The target is acylphosphatase from Eumetazoa.

Target sequence: MAAARRIGGGIAKELISVDFEVFGRVQGVFFRKYTKKKATELNLVGWVKNTDMNTVVGQVQGEKSNISTMKQWLKHTGSKRSHIDRCEFKNENKITSLTFASFDIVK

Starting minibinder sequence: SLRRQIRQVRRQIHQLLRQNEQLQEQEEQVEQGPQTGRARRQLRRLGRQINQVLQRYERLRARNLALRREYRRQQQQGHHHHQ

All structures and outcomes described here are computed predictions, and none comes from an experiment.

## Mutant 1: L17Y

Problem: Binder L17, in helix 1, rests against target loop residues Q27 and G28. Would you expect L17Y to loosen this binder's hold on the target?

Solution: Yes, the predicted hold loosens, so the starting design remains the reference, the best design so far. The mutant cannot be placed reliably on the target, leaving its contacts unknown. A tyrosine ring may be too bulky so close to the loop.

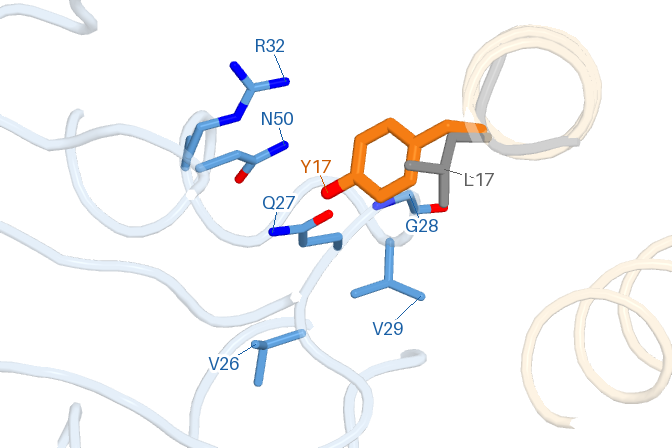
L17Y is laid onto the reference pose near target Q27, G28 and R32, with the old side chain gray, the new one orange and target residues blue. These views use one predicted model apiece and draw its polar contacts as dashes; the description keeps to bonds found in a majority of the models.

## Mutant 2: E21D

Problem: Binder E21, in helix 1, touches target G28 and F30 and forms a salt bridge with R32. Would E21D strengthen the binder's grip?

Solution: No, it weakens the predicted grip, and the reference stays. No dependable bound structure emerges. Aspartate keeps the charge but is one carbon shorter, which suggests that reach toward target R32 matters.

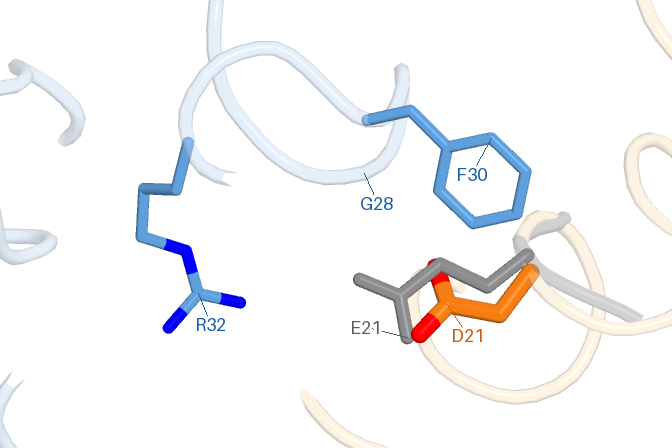
E21D is overlaid on the reference pose beside target G28, F30 and R32.

## Mutant 3: E27D

Problem: Binder E27, in helix 1, forms salt bridges with target loop residues K80 and R81. Should you expect E27D to leave binding intact, or change it?

Solution: Predicted binding changes for the worse, and E27 is kept. The mutant's placement is uncertain, but a shorter acid may struggle to reach both basic side chains.

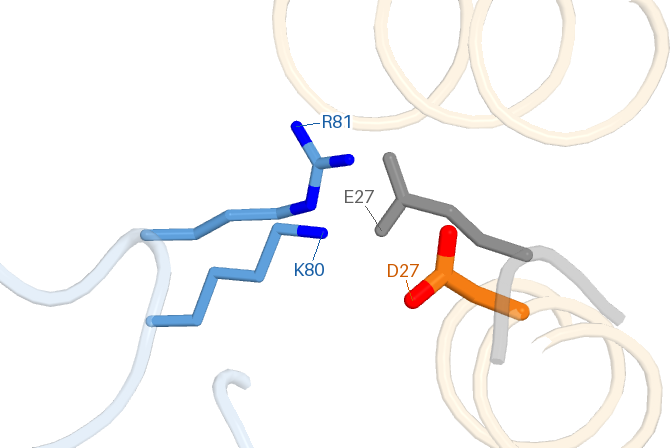
E27D is shown with target K80 and R81.

## Mutant 4: E27D+I50V

Problem: Binder E27 pairs with target K80 and R81, while binder I50, in helix 2, leans on that same arginine. Is binding lower or higher after E27D+I50V?

Solution: Lower, by prediction, so neither substitution is kept. There is no trustworthy pose to inspect. The smaller valine does not rescue E27D, and its own effect is not isolated.

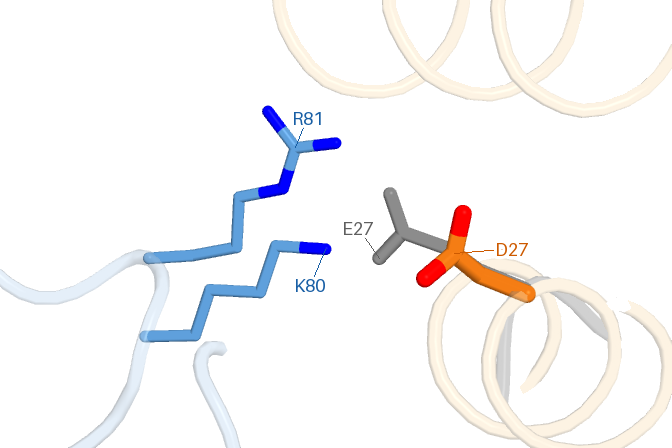
The E27D substitution is laid onto the reference pose near target K80 and R81.

## Mutant 5: E21R+E25V

Problem: Binder E21 contacts target G28 and F30 and pairs with R32, while binder E25, a helical turn away, only grazes target F30. True or false: compared with the reference, E21R+E25V changes binding very little.

Solution: False; modelled binding deteriorates, and the pair is dropped. The new contacts cannot be assigned with confidence. Repulsion between the new arginine and target R32 is plausible, though the valine may also contribute.

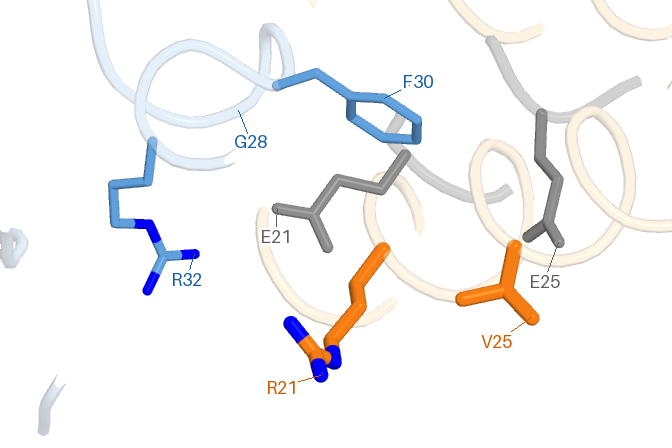
E21R+E25V is shown with target G28, F30 and R32.

## Mutant 6: E27Q

Problem: Binder E27 offers its carboxylate to target K80 and R81. Is E27Q a neutral change as far as binding goes?

Solution: No, it is predicted to be detrimental, and the reference stands. The bound arrangement is unresolved. Glutamine keeps the length without the charge, and aspartate the charge without the length, so this position appears to need both.

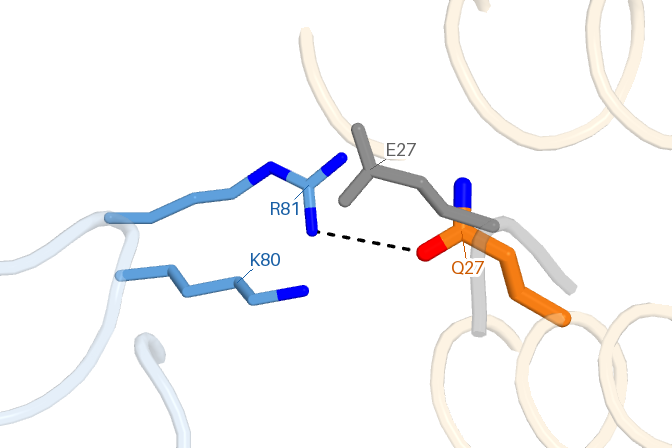
E27Q appears beside target K80 and R81.

## Mutant 7: L17F

Problem: Binder L17 lies against target Q27 and G28. Would you expect L17F to loosen the binder's hold?

Solution: Yes, the computed hold loosens, and the substitution is discarded. No reliable pose is found. Since phenylalanine and tyrosine both fare worse, the aromatic ring is a likelier cause than tyrosine's hydroxyl.

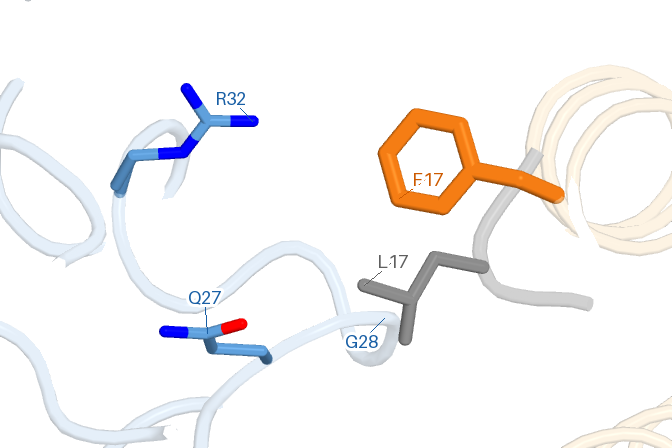
L17F is shown with target Q27, G28 and R32.

## Mutant 8: E58D

Problem: Binder E58, in helix 2, rests against target strand residue R25. Would E58D strengthen how the binder grips the target?

Solution: Yes, it strengthens predicted binding, and this mutant becomes the reference. Binder D58 forms a salt bridge with target R25. The shorter side chain probably holds its carboxylate at a better distance from the arginine's charged end.

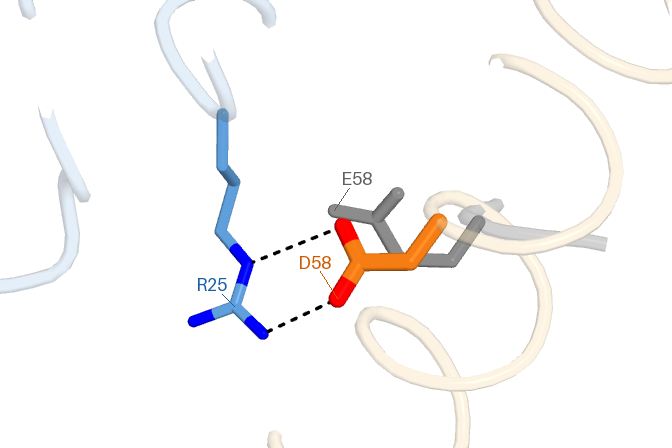
E58D is shown beside target R25.

## Mutant 9: L17I+E25S

Problem: Binder L17 touches target Q27 and G28, and binder E25 brushes target F30. Should you expect L17I+E25S to leave binding intact, or change it?

Solution: Predicted binding changes greatly for the better, and both substitutions join E58D in the reference. Binder I17 and S25 keep their predecessors' contacts. Elsewhere, binder Q24 and N64 lose hydrogen bonds to the backbone of target G28 and D52, respectively, and binder L65 leaves target M53. These contacts do not explain the gain, and neither substitution can be credited alone.

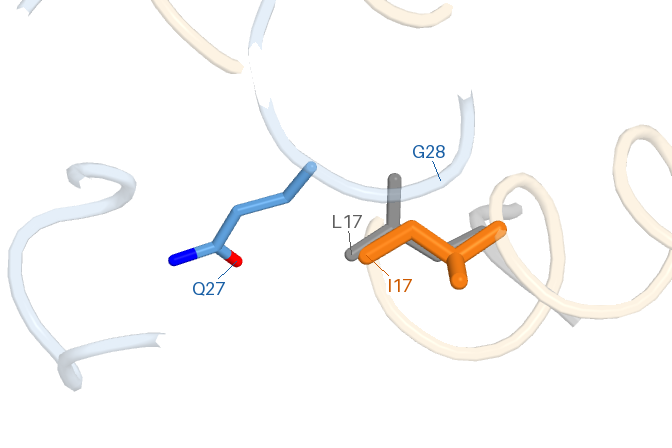
L17I is shown with target Q27 and G28.

## Mutant 10: R10K+Q24D

Problem: In helix 1, binder R10 forms a salt bridge with target D52, and binder Q24 lies against target F30 and R81. Is binding lower or higher after R10K+Q24D?

Solution: Much lower in the prediction, so the reference is unchanged. Binder K10 hardly reaches target D52, while binder D24 still touches target F30 and gains a salt bridge with R81. Helix 2 adds contacts with target R25 and Q27, but binder E28 comes away from target F30. The losses may outweigh the new charge pair, although the substitutions cannot be judged separately.

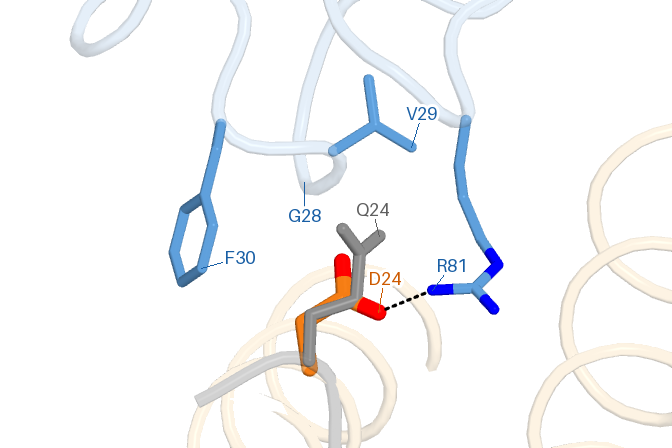
Q24D is shown with target G28, V29, F30 and R81.

## Mutant 11: E31N

Problem: Binder E31, late in helix 1, forms a salt bridge with target K80. True or false: compared with the reference, E31N changes binding very little.

Solution: False; predicted binding deteriorates sharply, and E31 stays. Binder N31 makes no lasting target contact. Other contacts rearrange, with binder I17, Q24 and E28 parting from target G28, R81 and F30, respectively. The lost salt bridge probably helps anchor this end of the helix.

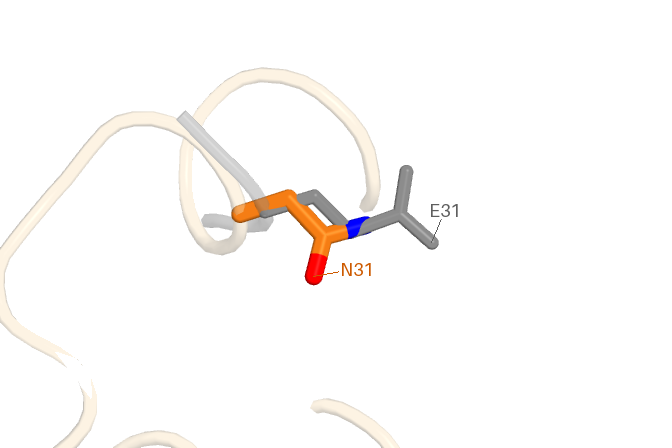
E31N is shown with the old binder laid onto the new pose and no target residue near enough to draw.

## Mutant 12: N20S

Problem: Binder N20, in helix 1, hydrogen-bonds to the backbone of target G28. Is N20S a neutral change for binding?

Solution: No, it is predicted to be beneficial, and it enters the reference. Binder S20 keeps the hydrogen bond. Binder Q24 and N64 regain their bonds to the backbone of target G28 and D52, and binder L65 returns to target M53. The smaller serine may let both helices settle more snugly.

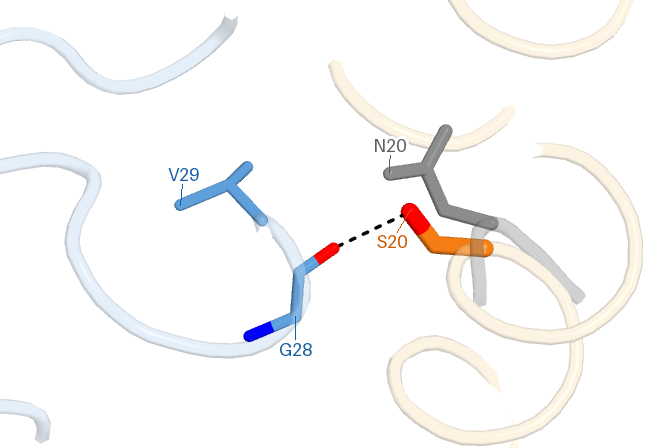
N20S appears beside target G28 and V29.

## Mutant 13: L54F

Problem: Binder L54, in helix 2, nestles against target R25, V29 and R81. Would you expect L54F to loosen the hold?

Solution: Yes, the modelled hold loosens, so leucine stays. Binder F54 touches the same residues, and binder R68 gains a salt bridge with target D52. However, binder N51 and R61 lose hydrogen bonds to target R81 and the G24 backbone, and binder Y57 leaves target R25. The larger ring may nudge its neighbours out of position.

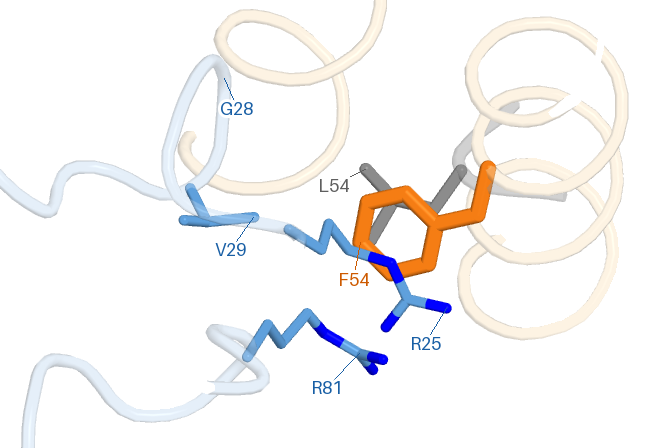
L54F is shown among target R25, G28, V29 and R81.

## Mutant 14: E21K+R68E

Problem: Binder E21 touches target G28 and F30 and pairs with R32, while binder R68, in helix 2, rests on target D52 and M53. Would E21K+R68E strengthen the grip?

Solution: No, it greatly weakens the predicted grip, and both are dropped. Binder K21 touches only target G28, binder E68 has no stable partner, and binder R10 and N64 lose their links to target D52. Each reversal puts like charges near each other, at target R32 and D52, so either or both could be responsible.

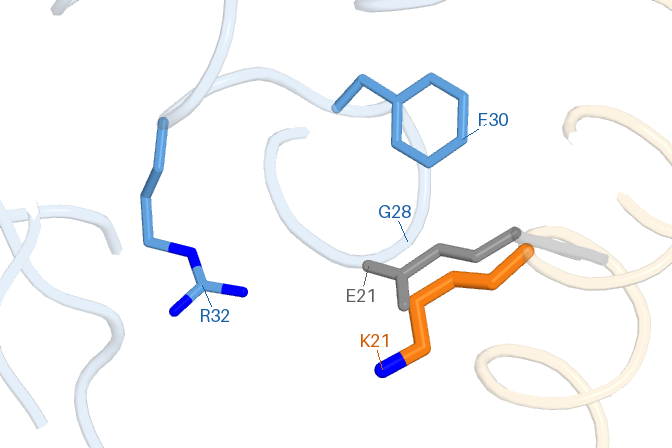
E21K is shown with target G28, F30 and R32.

## Mutant 15: E27I+E31D

Problem: Binder E27 forms salt bridges with target K80 and R81, and binder E31 pairs with the same lysine. Should you expect E27I+E31D to leave binding intact, or change it?

Solution: Computed binding changes much for the worse, and the reference stands. Binder I27 only skims target R81, and binder D31 finds no steady contact. Polar links from elsewhere on the binder to target D52 and R81 also disappear. The effects are not separated, but together with the earlier mutants they suggest that this basic loop favors long acidic side chains.

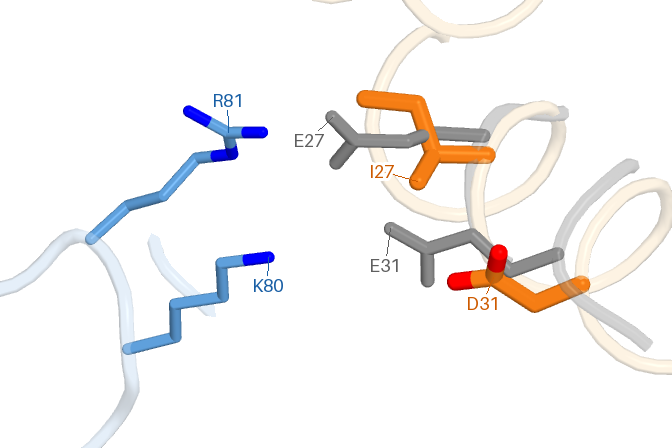
E27I+E31D is shown with target K80 and R81.

## Mutant 16: R61A+R68S

Problem: In helix 2, binder R61 touches target G24 and N54, hydrogen-bonds to the G24 backbone and forms a salt bridge with D85. Binder R68 lies on target D52 and M53. Is binding lower or higher after R61A+R68S?

Solution: Higher, by prediction, and this mutant becomes the reference. The backbone of binder A61 hydrogen-bonds to target N54, and binder S68 touches target M53. Binder L65 gains contact with target N54, while binder L54 leaves target R81. Smaller side chains may let the helix fit closely enough to offset the lost arginine contacts, though neither substitution is tested alone.

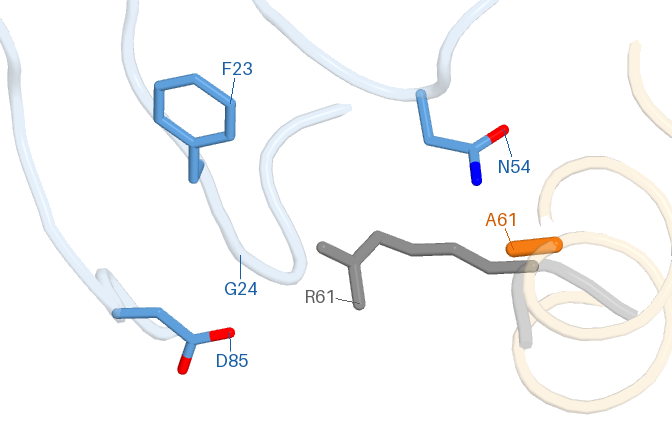
R61A is shown with target F23, G24, N54 and D85.

## What the target wants

The best design overall carries L17I+N20S+E25S+E58D+R61A+R68S. It is predicted to bind far better than the start, and its interface is modelled with confidence.

Final sequence: SLRRQIRQVRRQIHQLIRQSEQLQSQEEQVEQGPQTGRARRQLRRLGRQINQVLQRYDRLAARNLALSREYRRQQQQGHHHHQ

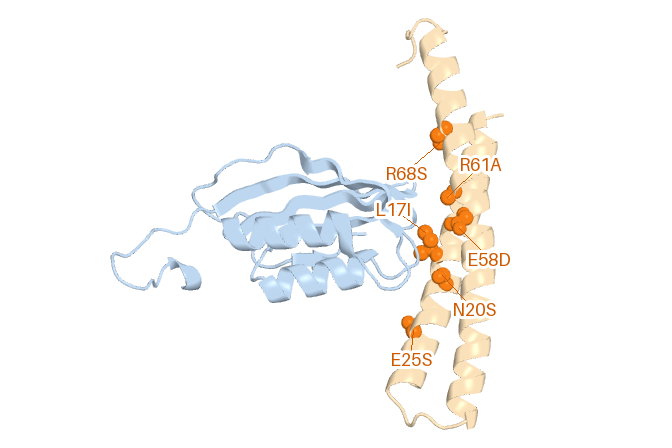
The whole final complex shows the target in pale blue and the binder in pale orange, with side chains that differ from the start as orange spheres.

The predictions favor glutamates along binder helix 1: E21 facing target R32, E27 facing target K80 and R81, and E31 facing target K80. Binder E28 also engages target F30, K33 and Y34, although it is never varied. At binder position 58, opposite target R25, the shorter aspartate is preferred.

Around the target's G28 loop, they favor an aliphatic residue at binder position 17 and a small hydrogen-bonding one at 20. The best design also retains binder Q24 at this loop and binder R10 against target D52. On helix 2, hydrophobic I50, L54 and L65 meet the target surface, and small residues at 61 and 68 are favored as a pair near target M53 and N54.

The predictions argue against aromatic rings at binder positions 17 and 54, against R10K+Q24D, and against giving up the length or negative charge of binder E21, E27 and E31.